Engineering a nanobody against a Polaromonas peptidase M56 domain-containing protein

Target sequence: MIISTKLIPRGFSAFCLWPFIFVRPEFRSDTALIEHELVHYREQAWITPVWVILYLVSRKFRLAAEVRAYTRQIEVGGVTREQAAHALMSYRLGISYGKAMQELA

Starting nanobody (VHH), numbered sequentially: QVQLVESGGGLVQAGGSLRLSCAASGISISDYEMAWYRQDPGKQRALVARIDDDGDTYYDDSVKGRFTISRDNAKNTVHLQMNSLKPEDTAVYYCNALTLDYKVFYWGQGTQVTVSS

All structures and binding effects described here are predicted by computation; none are measured.

1. With D101S in place, the target is predicted to be engaged worse than by the starting design, which remains the template, the best design so far. The binder's D101, in CDR3, lies against target F12 and S13. It hydrogen-bonds to S13 and to the backbone of S13 and A14, while its own backbone bonds to target Y91. The serine variant has no reliable pose, which suggests that a small hydroxyl cannot stand in for the carboxylate.

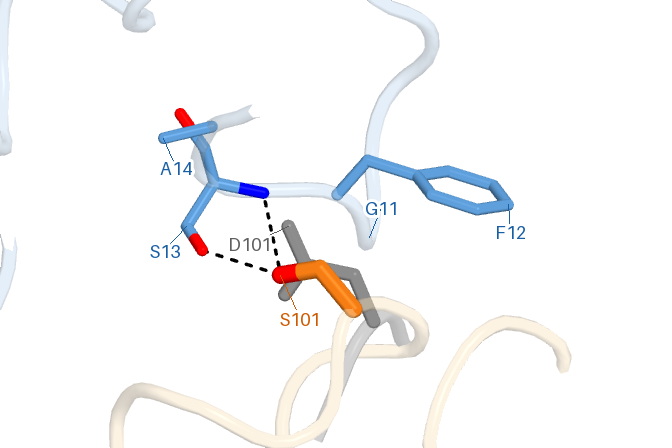
D101S beside target G11, F12, S13 and A14, with the old side chain gray, the new one orange and target residues blue. Dashes in these pictures mark polar contacts in a single prediction; the description keeps to bonds found in a majority of the models.

2. The D101M variant shows greatly reduced predicted binding and is dropped. No dependable model of the complex emerges. Methionine offers nonpolar bulk, and probably leaves the target backbone at S13 and A14 without good hydrogen-bond partners.

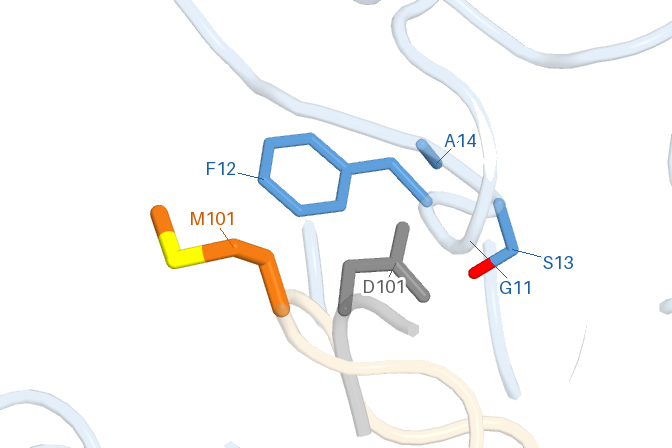
D101M with target G11, F12, S13 and A14.

3. Introduced into the binder, D101E gives a predicted affinity that is severely compromised, so the template stands. The pose is again uncertain. Glutamate keeps the charge and adds only one methylene group, so the site around target S13 seems to require aspartate's exact reach as well as its chemistry.

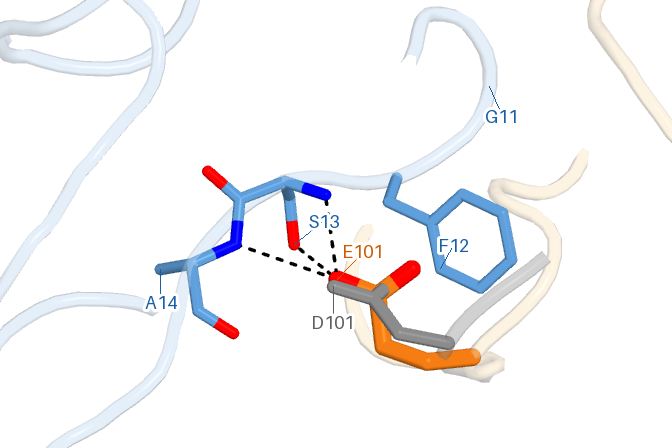
D101E with target G11, F12, S13 and A14.

4. With N96S in place, modelled binding is better than the template's, and this variant becomes the new template. Neither residue at this CDR3 position makes lasting contact with the target. Elsewhere, binder E33 gains hydrogen bonds to target H86 and S90, and binder Y37 gains one to H86. Binder T99 and F105 lose their packing against target F27 and A87, respectively. The benefit appears indirect, perhaps because the smaller side chain lets the binder settle against the helix bearing H86.

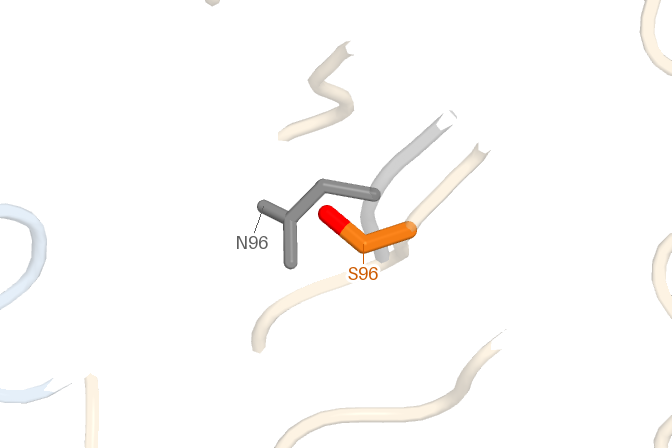
N96S, with no target residue near enough to be drawn.

5. The F105R variant shows much weaker predicted binding and is discarded. The binder's F105, in CDR3, rests on target V79 and Q83, whereas the arginine variant cannot be placed with confidence. A flexible, charged side chain is probably a poor substitute for a flat nonpolar ring on this patch.

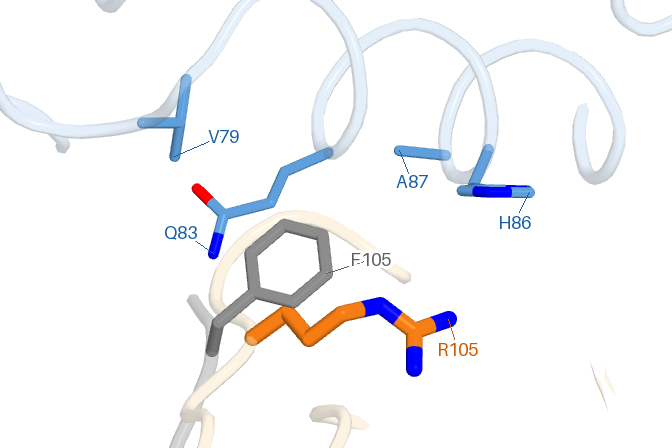
F105R with target V79, Q83, H86 and A87.

6. Introduced together, D31N+D101I give a computed affinity that is sharply lower, and neither is kept. In the template, binder D31 in CDR1 packs against target R10, and D101 bonds to target S13 and A14. The variant has no trustworthy pose. Earlier rounds make the loss of D101 a sufficient explanation, leaving the effect of D31N unknown.

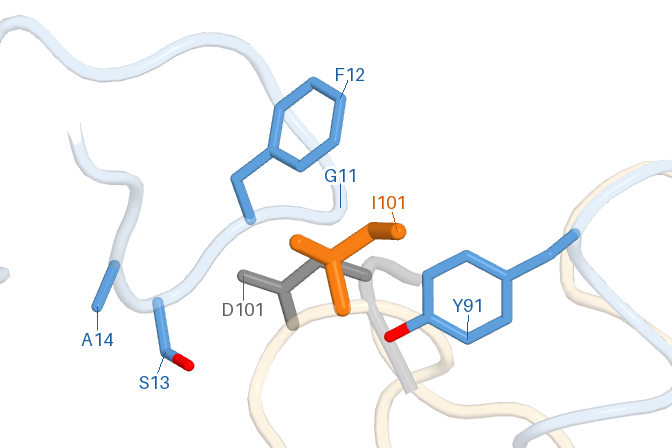
D101I with target G11, F12, S13, A14 and Y91.

7. With E33L in place, the target is expected to be held less well than by the template, which is retained. Binder E33, in CDR1, hydrogen-bonds to target H86 and S90. Leucine cannot form such bonds and makes no persistent contact. Binder L47, Y58 and L98 also lose their packing against target Y97, M89 and H86, respectively, although binder T99 regains target F27. The polar bonds may help to hold this whole face in position.

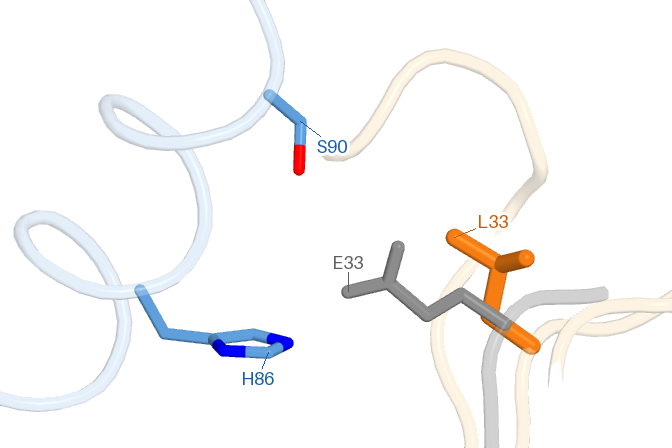
E33L with target H86 and S90.

8. The Y102F variant shows improved predicted binding and takes over as the template. This CDR3 residue keeps its backbone hydrogen bond to target Y70 and its packing against target S90 and Y91. It gives up contact with A87 and a hydrogen bond to the backbone of S90. The contacts alone do not explain the gain, though the hydroxyl may have cost more to remove from water than its bond repaid.

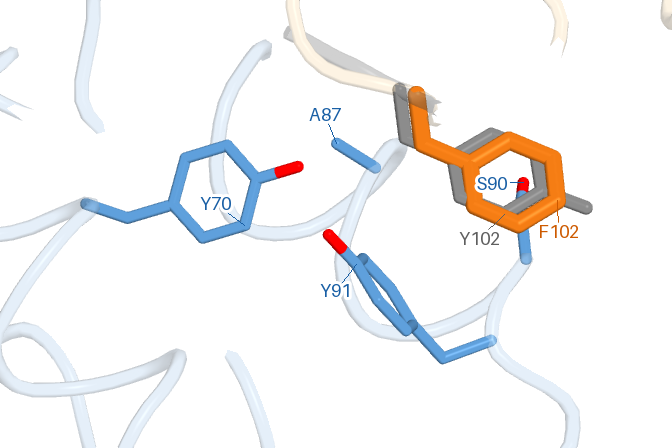
Y102F with target Y70, A87, S90 and Y91.

9. Introduced into CDR3, L100I+Y106T give a predicted affinity that is heavily compromised, and the template is unchanged. Like the leucine, binder I100 packs against target G11 and F12 and bonds backbone to backbone with G11. Binder Y106 only grazes target F27, and threonine loses even that. Binder T99 gains contact with target S13, but the binder loses the hydrogen bonds from E33 to target S90 and from Y37 to target H86, along with the salt bridge from D52 to target R92. The new β-branched side chains may shift the loop, but neither can be singled out.

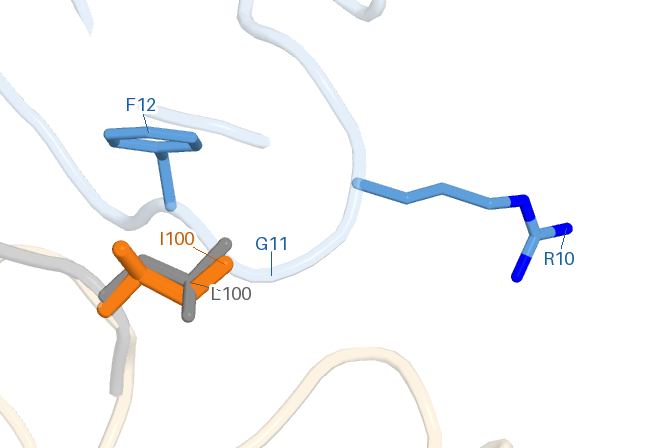
L100I with target R10, G11 and F12.

10. With D53S+D54T in place, the target is predicted to be engaged better than by the template, and both replacements are carried forward. These CDR2 aspartates form salt bridges with target R92, which serine and threonine merely brush. Binder L47 gains a backbone hydrogen bond to target E82. Neighboring D52 can also pair with R92, so thinning a crowded cluster of negative charge may be worth the lost bridges. The separate contributions are unknown.

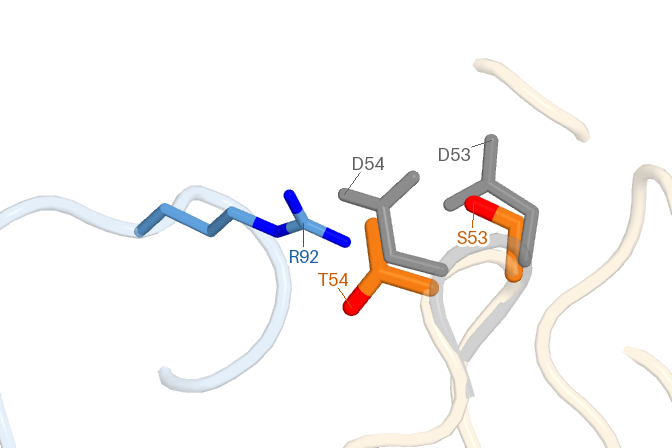
D53S+D54T with target R92.

11. The Y32R+E33D variant shows stronger modelled binding and becomes the template. In CDR1, binder position 32 has only glancing contact with target G11, before and after. Binder D33 keeps the hydrogen bonds to target H86 and S90 and adds packing against H86, as does binder L98. A snugger fit around the histidine may contribute, but this round cannot divide the credit between the replacements.

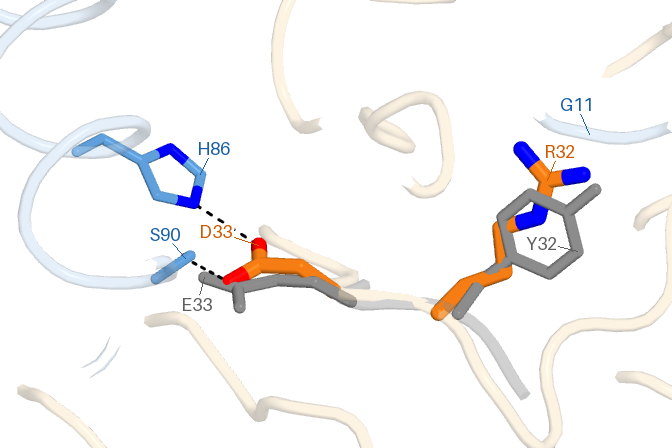
Y32R+E33D with target G11, H86 and S90.

12. Introduced into the binder, R32F+Y58S give an expected affinity that is far lower, and both are rejected. Binder position 32 loses its faint contact with target G11. Binder Y58, in CDR2, covers target M89 and Y97, but serine has no stable contact there. Binder D33 loses its bond and packing to target H86, and binder Y37 loses its packing there too. Removing the ring from a largely hydrophobic patch is a plausible cause, although R32F may share the responsibility.

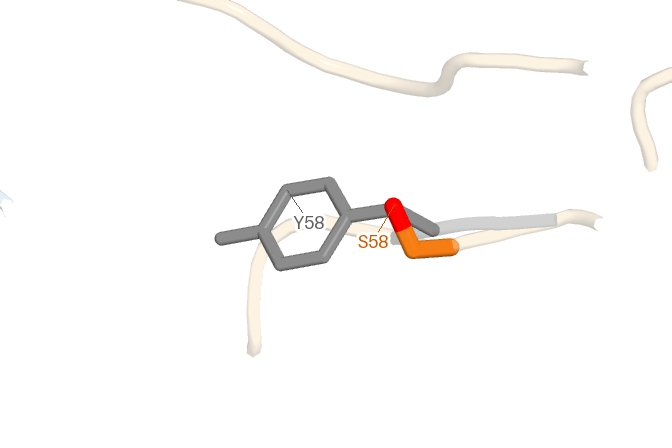
Y58S, with the old binder laid onto the new pose and no target residue near enough to be drawn.

13. With D52E+Y58F in place, predicted binding is worse than that of the template, which stays. In CDR2, binder E52 preserves the salt bridge to target R92 and adds packing against it, while binder F58 keeps target Y97 but loses M89. Binder D33 trades target H86 for a salt bridge with R92, binder R50 gains a hydrogen bond to target S90, and binder Y106 leaves target F27. The new polar contacts apparently fail to repay the losses, whichever replacement causes them.

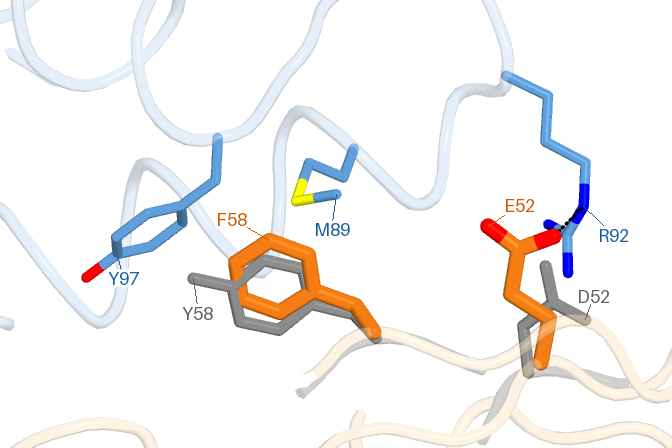
D52E+Y58F with target M89, R92 and Y97.

14. The L98Q+D101L variant shows a large drop in computed binding and is set aside. Binder L98, in CDR3, packs against target H86 and A87, and D101 bonds to target S13 and A14. The variant yields no reliable pose. Since every earlier replacement of D101 has the same result, little can be concluded about L98Q.

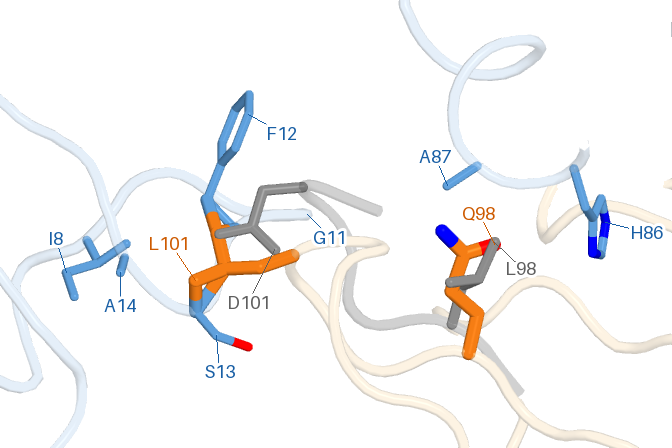
L98Q+D101L with target I8, G11, F12, S13, A14, H86 and A87.

15. Introduced into the binder, D33E gives a predicted affinity that is essentially conserved, and the template keeps D33. Glutamate makes the same hydrogen bonds to target H86 and S90 and packs against both. Unlike binder position 101, this site accepts either acid. The reversal also suggests that Y32R supplies much of the gain in round 11, although its slight contact does not explain how.

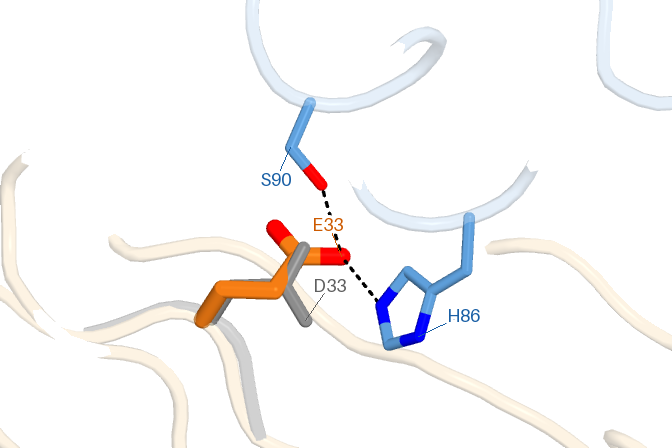
D33E with target H86 and S90.

16. With R50Y in place, the target is predicted to be engaged far worse than by the template, so arginine stays. Both side chains at this CDR2 position pack against target H86 and M89, yet with tyrosine, binder D33, Y37 and L47 all lose their packing against H86. The rigid ring may crowd out neighbors that the flexible arginine accommodates.

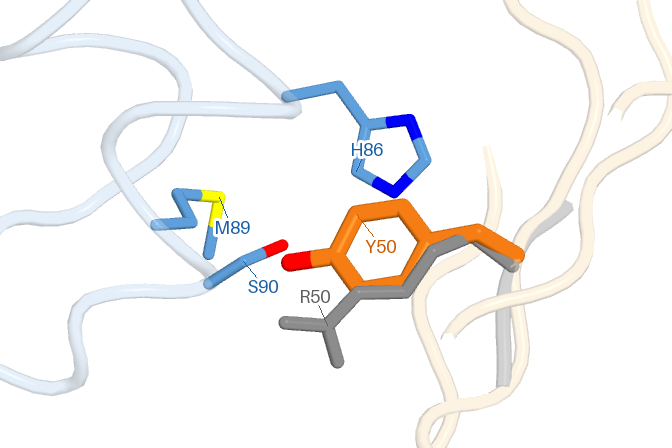
R50Y with target H86, M89 and S90.

17. The L98H variant shows greatly reduced predicted binding and is not adopted. Where binder L98 packs against target H86 and A87, histidine only skims H86. Binder D33 loses its hold on target H86 and S90. New contacts from binder D31 to target R10 and G11, and a hydrogen bond from binder S96 to target Q83, do not compensate. A flat, polar ring probably fits this spot less well than an aliphatic side chain.

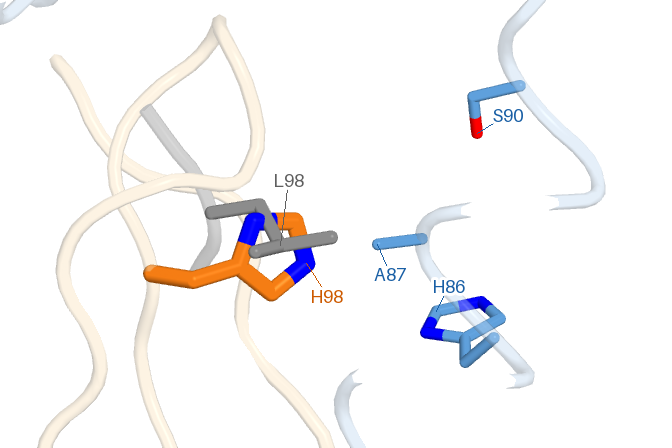
L98H with target H86, A87 and S90.

The best design is the template from round 11, carrying Y32R+E33D+D53S+D54T+N96S+Y102F. Its interface is modelled with confidence, and it is predicted to bind far better than the starting nanobody.

Final sequence: QVQLVESGGGLVQAGGSLRLSCAASGISISDRDMAWYRQDPGKQRALVARIDSTGDTYYDDSVKGRFTISRDNAKNTVHLQMNSLKPEDTAVYYCSALTLDFKVFYWGQGTQVTVSS

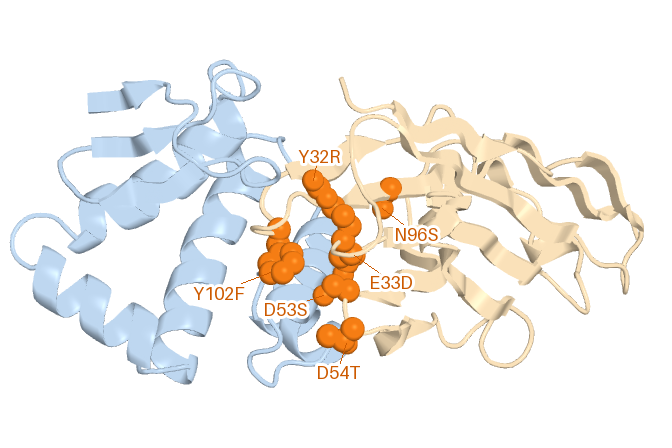
The final complex, with the target pale blue, the binder pale orange and side chains that differ from the start as orange spheres.

The predictions favor a binder that holds two regions of this target. At the target's G11 to A14 segment, they call for aspartate at binder position 101, where smaller, longer and hydrophobic alternatives all fare worse. Beside it, binder L100 bonds to the target backbone, and K103 forms a salt bridge with target E37, although that lysine is untested. Along the target helix bearing H86, they favor either acid at binder position 33, arginine at 50, leucine at 98 and phenylalanine at 102 and 105.

Serine is preferred to asparagine at binder position 96. Less certainly, because the evidence comes largely from paired replacements, the predictions support R32, Y58 against target M89 and Y97, and D52 facing target R92 with small neutral residues at 53 and 54. They discourage charge at binder position 105, new rings at 50 or 98, and changes that loosen the contacts around target H86, even when new bonds appear elsewhere.